Interviewer: The target is 6-phosphogluconolactonase.

Target sequence: MKQSIYESAEQLNQQFASRIAGLLEQGIAETGRASLVVSGGRTPQGMFKQLSEMDIDWSKVVITLADERWVPLSDDASNEKMVREHLLVNKASQASFVGLKNSAEQATDGVAQCNQAFDSIPTPFDVLILGMGEDGHTASLFPCSEQLSQGLDLSNQSHYIAVQPTTAPNWRMSLTLRALLDSKNTFVHLVGDSKRQVFEQALAGDDETEMPIRAVLKQSDVELVWAP

Starting minibinder: SEPTTGEKLFNKMLEVLKEFGVDLEKIKDDIKKMKEYGKGFVYHKFFNTLKEALINYYKALGYSDKEAEEKAKKIMYEVQKFGEEVIS

Predicted structure:
């Protein structure tokens, strides 16, 4: 598999952001629109800042999330809040954003509305950026969750699944595996030695229920983007 | 040397238990199990053990099933918040 290894997070942030911008421009040139799917957390924030300053026609870009915590949008745990604060600024403020959190009180009741909103997102996704937990989860496809097998089931027609993780608070709304695989360019963005070791463990085994990221690694052309 | 993710999680769990006034001697066998689960990537077993230990602890103090579950849930939330930070 392809691996882009950088000397530092700062070098990674600049070069990865430039590459993402180029892929989005290519999508715009090919079809008139492009889609960018991102994950939350601290790892992407520096790269988001660099990307937000890139000179592309952001009015033709749709940005959405791979997963979301089912919390109010004002909550610090909200991925939408983080993306609006770090990515939907500067030049990228002109991009369209499709969030996952809606008015349904419970995440499970919100799936239908998420699927309806999905229709506005260009597919296959031009760029999908995933993280990985030390437990091998990606998006909100958590090991040992009751919903994992349904989330990994390629016959599942839903683009989204509500997941209750055991190891973290809050219900989640996550893209299903089927939806994640419908991507032109898939990246796993990791920083630090600990995440690198877990990623190598993911490559060394086959059990997708043990480490759900394996389902993506085995069924798509994933590129690792990593710095110490 | 840098503590592992499991060591960080175990130490945080002890800190939270003390902050909530839990008598650690009354759940010491469960704490030993959780220390072992923290050494592997079996974090699910870690959190399930903690939840059951807390529910049983509060029931032994005389709380109803519902009250014990609510008290355990508050502690679980604080440990899970930290767990997400270090596992994710």
């Amino acid at each position: 598999m392809k691996q882009s290894i950088y000397e530092s997070a700062e070098q990674l942030n600049q070069q990865f952001a430039s590459r993402i911008a180029g892929l989005l421009e290519q999508g715009i040139a090919e079809t008139g629109r492009a889609s960018l799917v991102v994950s939350g957390g601290r790892t992407p924030q520096g790269m988001f800042k660099q990307l937000s300053e890139m000179d592309i026609d952001w009015s033709k870009v749709v940005i959405t999330l791979a997963d979301e915590r089912w919390v109010p949008l004002s909550d610090d745990a909200s991925n939408e809040k983080m993306v609006r604060e770090h990515l939907l600024v500067n030049k990228a403020s002109q991009a369209s954003f499709v969030g996952l959190k809606n008015s349904a009180e419970q995440a499970t009741d919100g799936v239908a509305q998420c699927n309806q909103a999905f229709d506005s997102i260009p597919t296959p996704f031009d760029v999908l950026i995933l993280g990985m937990g030390e437990d091998g989860h990606t998006a909100s496809l958590f090991p040992c969750s009751e919903q994992l097998s349904q989330g990994l089931d390629l016959s599942n027609q839903s683009h989204y699944i509500a997941v209750q993780p055991t190891t973290a608070p809050n219900w989640r709304m996550s893209l299903t595996l089927r939806a994640l695989l419908d991507s032109k360019n898939t990246f796993v963005h990791l920083v630090g030695d600990s995440k690198r070791q877990v990623f190598e463990q993911a490559l060394a085994g086959d059990d997708e229920t043990e480490m759900p990221i394996r389902a993506v690694l085995k069924q798509s052309d994933v590129e690792l983007v990593w710095a110490p | 040397s840098e503590p592992t993710t499991g060591e960080k999680l175990f130490n945080k769990m002890l800190e939270v238990l003390k902050e909530f006034g839990v008598d650690l001697e009354k759940i010491k066998d469960d704490i030993k199990k959780m220390k072992e689960y923290g050494k592997g990537f079996v974090y699910h077993k870690f959190f399930n053990t903690l939840k059951e230990a807390l529910i049983n602890y509060y029931k032994a103090l005389g709380y109803s099933d519902k009250e014990a579950e609510e008290k355990a849930k508050k502690i679980m939330y604080e440990v899970q918040k930290f767990g997400e930070e270090v596992i994710s």

Designer: All structures here are modelled, and effects on binding are predicted from them, not measured.

Interviewer: The first change is Glu84Trp. The binder's Glu84, in helix 4, forms salt bridges with target Arg69 and Arg172 and rests against Ala168 and Pro169. What happens?

Designer: Predicted binding is far weaker, and no reliable bound arrangement emerges. Tryptophan probably fails by putting uncharged bulk where the arginines favor an acid. The starting design remains our template.

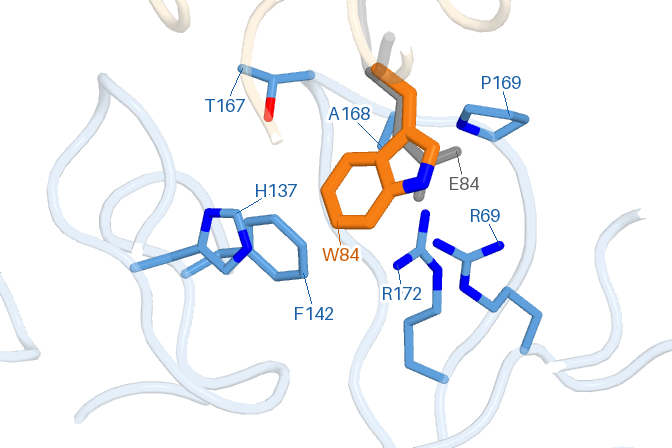
Glu84Trp near target Arg69 and Arg172, with the old side chain gray, the new one orange and target residues blue. In every panel, a dashed line is a polar contact in that particular model; the discussion ignores those that don't recur across predictions.

Interviewer: What about Phe41Thr/His44Met/Gln80Trp/Glu84Gln? Besides Glu84's contacts, Phe41 grazes target Gln201, His44 touches target Cys144, and Gln80 hydrogen-bonds to the target's Thr166 backbone.

Designer: This is a much poorer predicted binder, with no dependable placement. Losing the acid and the Gln80 hydrogen bond could both matter, but the changes cannot be separated.

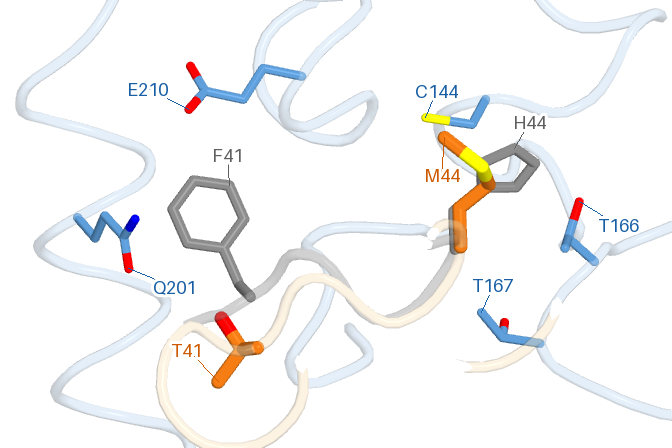
His44Met and Phe41Thr, overlaid on the template's pose, with target Cys144, Thr166 and Gln201.

Interviewer: And Phe47Asn alone? That ring, in helix 3, lies against target Thr167.

Designer: It is predicted to bind far more weakly, and the complex becomes uncertain. This template seems to depend on the ring's packing.

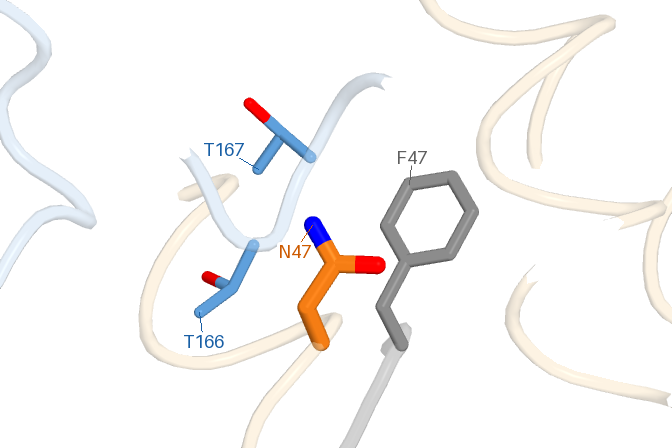
Phe47Asn beside target Thr166 and Thr167.

Interviewer: Next is Phe41Ser/Phe47Ile/Ile87Leu/Ser88Gly. The rings meet target Gln201 and Thr167. Ile87 sits against target Glu134 and Asp135, bonding backbone to backbone with Glu134, while Ser88's backbone bonds to target Lys195.

Designer: Predicted binding is much weaker, with no convincing docking. Altering several packing residues together may loosen the fit, though no single change can be blamed.

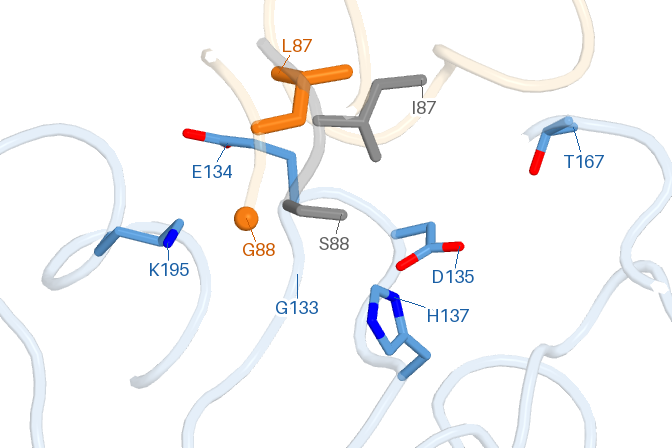
Ile87Leu and Ser88Gly near target Glu134, Asp135 and Lys195.

Interviewer: How does Phe41Arg/Tyr43Phe/Phe47Asn/Glu84Asp fare? Tyr43, in helix 3, only brushes target Glu134, Asp135 and Thr167. The other three meet target Gln201, Thr167 and the arginine pair, respectively.

Designer: It is a better predicted binder and becomes the template. Arg41 reaches target Val198, and Phe43 settles against target Glu134 and Asp135. Asn47 hydrogen-bonds to the target's Thr166 backbone, and both it and Gln80 touch target Thr167. Asp84, though shorter, keeps the salt bridges. Since Phe47Asn is harmful alone, its effect apparently depends on its companions, and no one change earns the credit.

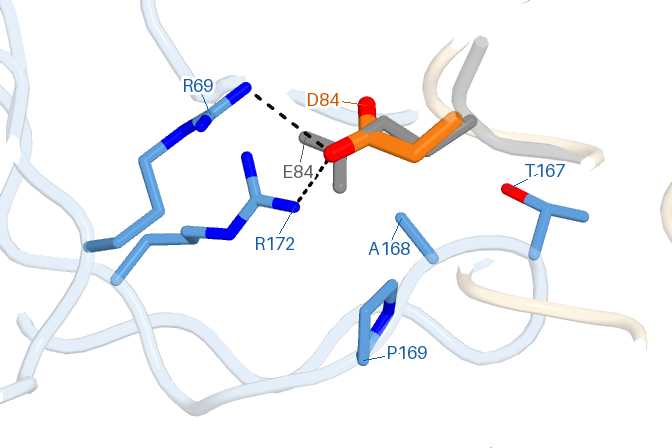
Glu84Asp with target Arg69, Arg172, Ala168 and Pro169.

Interviewer: On that template, what does Tyr77Lys do? Tyr77, in helix 4, leans on target Pro169.

Designer: Predicted binding is weaker. Lysine makes no lasting contact with the target. An aromatic ring offers proline a flat surface, which a flexible, charged chain probably cannot replace.

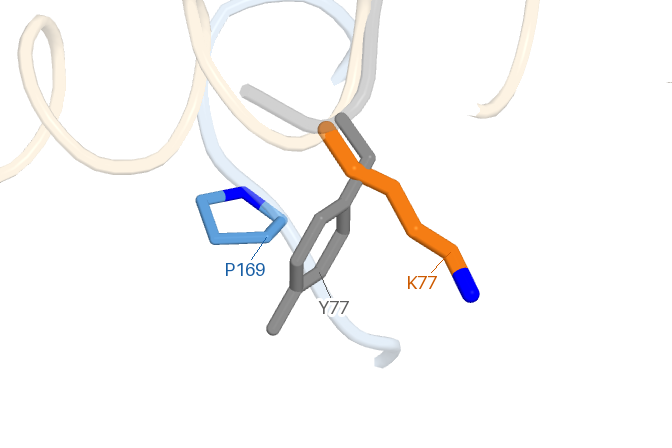
Tyr77Lys beside target Pro169.

Interviewer: What about Ile87Ser, at the end of helix 4, where isoleucine lies against target Glu134 and Asp135?

Designer: That variant is a far poorer predicted binder, with no trustworthy position on the target. Even acidic residues have carbon stretches to pack against, and serine is probably too small and polar to cover them.

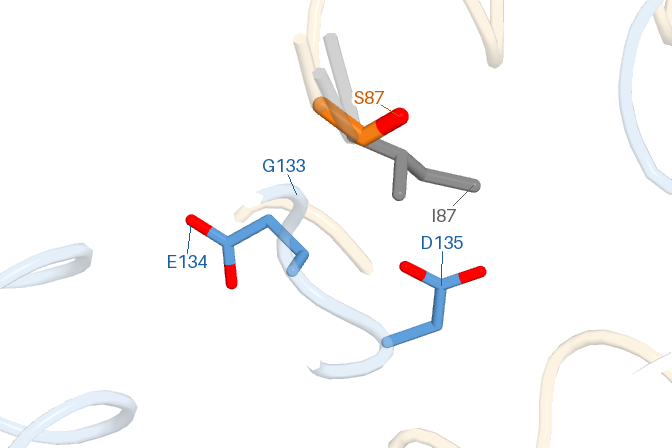
Ile87Ser near target Gly133, Glu134 and Asp135.

Interviewer: And Ile87Gln, putting a longer side chain at the same spot?

Designer: It too is predicted to bind much more weakly. The backbone hydrogen bond to target Glu134 survives, but the packing disappears, suggesting that length cannot substitute for isoleucine's nonpolar shape.

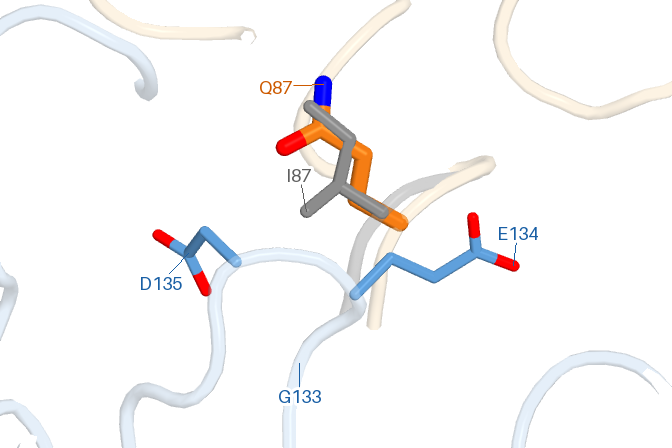
Ile87Gln near target Gly133, Glu134 and Asp135.

Interviewer: Next comes Val16Ile/Arg41Lys/Asn47Phe/Ser88Asn. Val16, in helix 1, has no regular target contact. Arg41 touches target Val198, Asn47 bonds to target Thr166, and Ser88 to target Lys195.

Designer: Predicted binding is weaker. Ile16 stays off the interface, Lys41 trades the Val198 contact for a salt bridge with target Glu134, and Phe47 touches target Thr167 but lacks the Thr166 bond. Asn88 adds packing and a hydrogen bond with target His137. The losses may outweigh these gains, but which change matters is unclear.

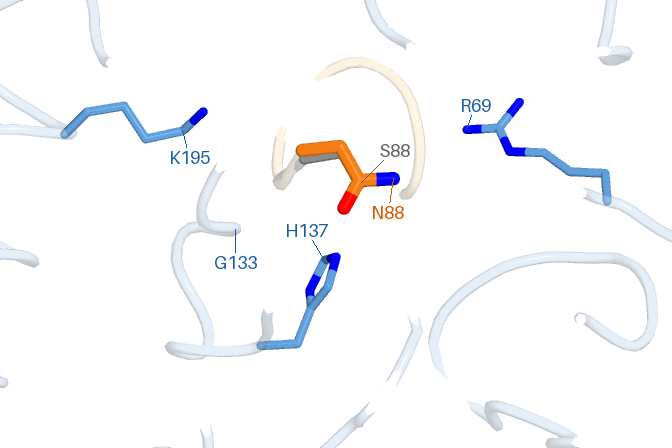
Ser88Asn with target His137 and Lys195.

Interviewer: What about Ser88Gly alone? This is the binder's terminal residue, whose backbone bonds to target Lys195.

Designer: The variant is predicted to bind more tightly and becomes the template. The backbone now bonds to target His137 instead. Glycine's flexibility may let the chain end settle more comfortably.

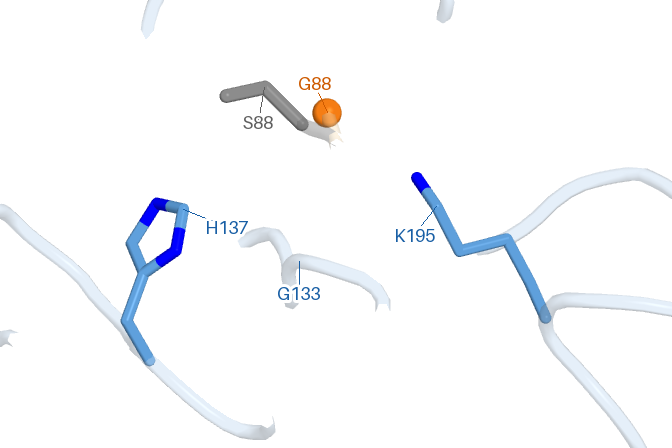
Ser88Gly with target Gly133, His137 and Lys195.

Interviewer: Now Ile87Ala, a small nonpolar replacement for the side chain against target Glu134 and Asp135?

Designer: Predicted binding is far weaker. Alanine keeps the Glu134 contacts but misses Asp135. Elsewhere, Arg41, His44 and Asn47 lose their respective contacts with target Val198, Cys144 and Thr166. Isoleucine may therefore help seat the whole binder.

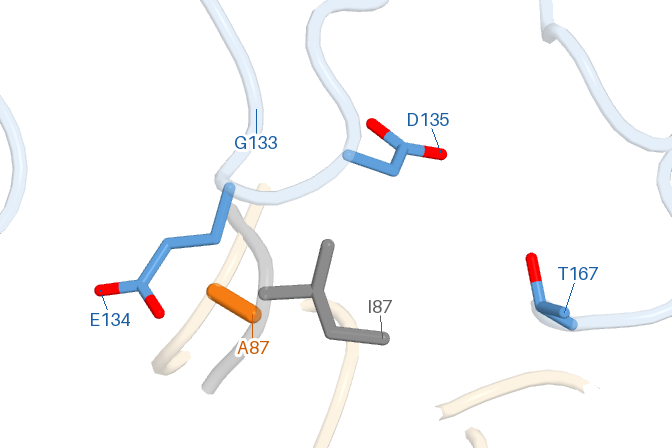
Ile87Ala near target Glu134, Asp135 and Thr167.

Interviewer: And Gln80Ser? Gln80, in helix 4, bonds to the target's Thr166 backbone and touches its Thr167 and Ala168.

Designer: This is a much poorer predicted binder. Serine retains only the Ala168 contact, probably because it is too short to reach the backbone as glutamine's amide does.

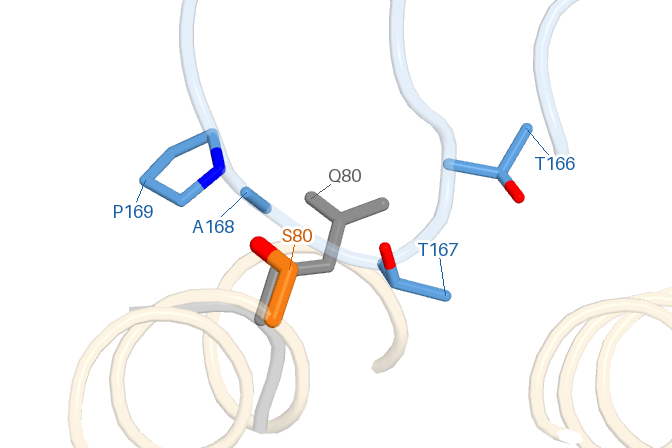
Gln80Ser beside target Thr166, Thr167 and Ala168.

Interviewer: What does Ile87Tyr do, bringing a ring to the contact with target Glu134 and Asp135?

Designer: It is predicted to bind far more weakly. Tyrosine keeps Glu134 and gains packing and a hydrogen bond with target Thr167, but leaves Asp135. Phe43 also loses Asp135, and the bonds from Asn47 to target Thr166 and Gly88 to target His137 vanish. The larger ring seems to gain its contacts by disturbing others.

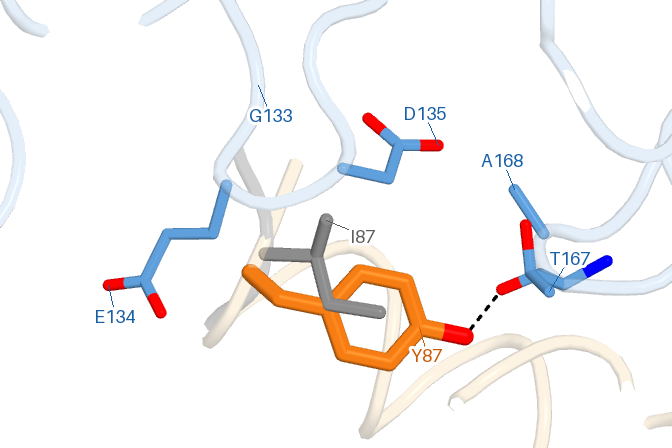
Ile87Tyr among target Glu134, Asp135 and Thr167.

Interviewer: How about Tyr77Phe, removing the hydroxyl from the ring against target Pro169?

Designer: Predicted binding is essentially unchanged, and the template keeps tyrosine. Phenylalanine still rests on Pro169. Together with the lysine variant, this suggests that the ring matters and the hydroxyl adds little.

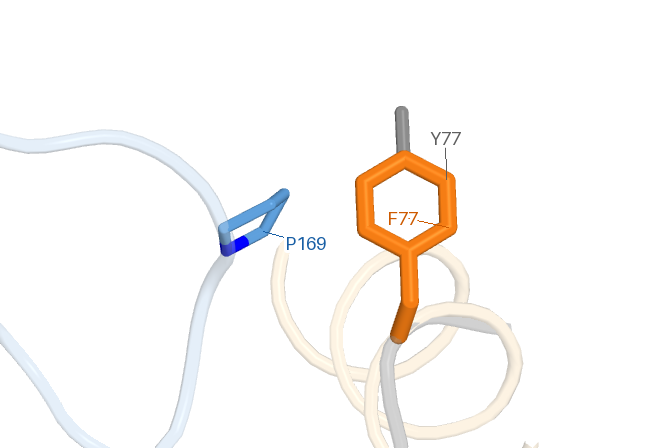
Tyr77Phe beside target Pro169.

Interviewer: And Phe43Met? Phe43 lies against target Glu134 and Asp135.

Designer: Predicted binding is much weaker, with no well-defined complex. Methionine is also nonpolar, so the site may need the ring's rigid, flat shape.

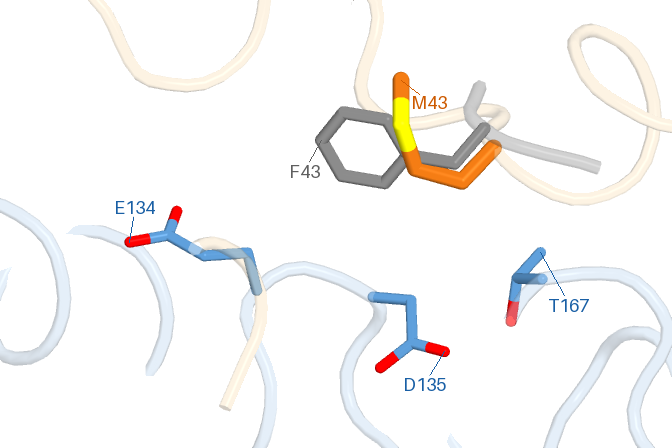
Phe43Met near target Glu134, Asp135 and Thr167.

Interviewer: Consider Arg41Gln/Phe43Trp/Asn47Gln/Tyr77Arg. In this template Arg41 forms a salt bridge with target Glu134 as well as touching Val198. Phe43 meets target Glu134 and Asp135, Asn47 target Thr166 and Thr167, and Tyr77 target Pro169.

Designer: It is a far poorer predicted binder and cannot be placed reliably. Losing the charge at 41 or the ring at 77 could contribute, as could extra bulk at 43 and 47.

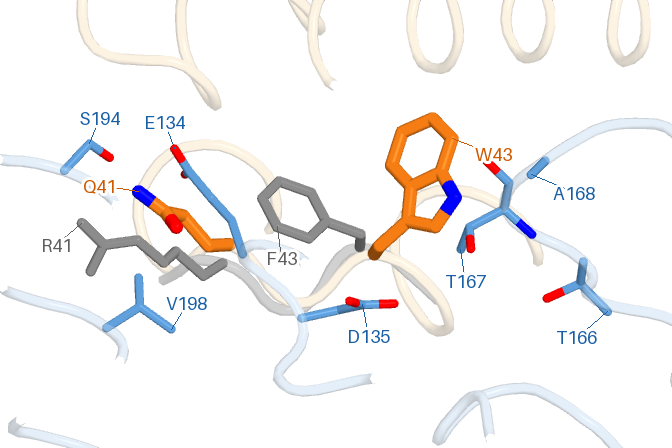
Arg41Gln and Phe43Trp, overlaid on the template's pose, with target Glu134, Asp135 and Val198.

Interviewer: What about Val42Asn? Val42 is in a binder loop and makes no persistent target contact.

Designer: Predicted binding is stronger, and this becomes the template. Asn42 makes no persistent contact either, but His44 gains packing and a hydrogen bond with target Thr166, while Asn47 and Gln80 stop touching target Thr167. The effect looks indirect, perhaps through the loop adjusting helix 3, though the contacts do not establish how.

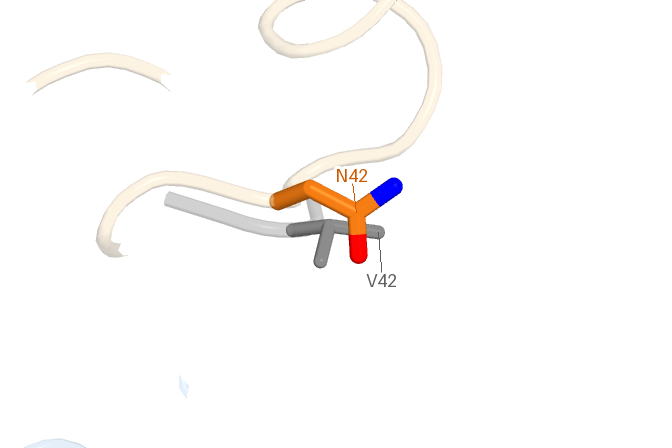
Val42Asn, with no target residue close enough to be drawn.

Interviewer: And Arg41Lys/Phe43Ile/Tyr77Phe/Ile87Val? Arg41, Phe43 and Ile87 all meet target Glu134, and Tyr77 touches target Pro169.

Designer: This variant is predicted to bind far more weakly, with no credible bound arrangement. Tyr77Phe is neutral alone on the previous template, so suspicion falls on the other three, without singling one out.

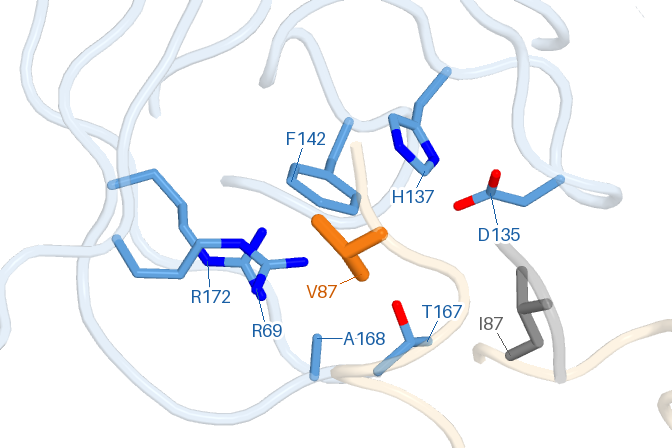
Ile87Val, overlaid on the template's pose, with target Asp135, His137 and Thr167.

Interviewer: Which design is best overall?

Designer: The one carrying Phe41Arg/Val42Asn/Tyr43Phe/Phe47Asn/Glu84Asp/Ser88Gly. It is a far better predicted binder than the start, and its interface is modelled with confidence.

Final sequence: SEPTTGEKLFNKMLEVLKEFGVDLEKIKDDIKKMKEYGKGRNFHKFNNTLKEALINYYKALGYSDKEAEEKAKKIMYEVQKFGDEVIG

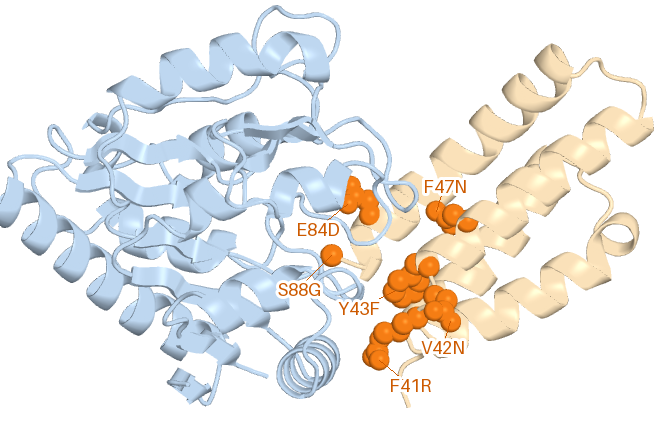
The final complex, with the target pale blue, the binder pale orange and side chains that differ from the start as orange spheres.

Interviewer: So what does this target want from a binder?

Designer: The predictions favor a binder that holds two target loops. Against the target's Glu134 and Asp135, they favor closely fitted nonpolar side chains, Ile87 and Phe43. The binder's Thr5 adds a hydrogen bond and Arg41 a salt bridge to Glu134.

Along the target's Thr166 to Pro169, they favor Gln80's long polar reach and an aromatic ring at 77, with His44 and Asn47 also bonding to Thr166. Beside that loop, they favor an acid at 84 facing target Arg69 and Arg172. Glycine at the binder's end and asparagine at 42 each improve predicted binding.

They disfavor small, polar or much bulkier replacements at 87, methionine at 43, serine at 80, lysine at 77 and uncharged bulk at 84. Asn47 is supported only alongside the changes it arrives with, so it is best not copied alone.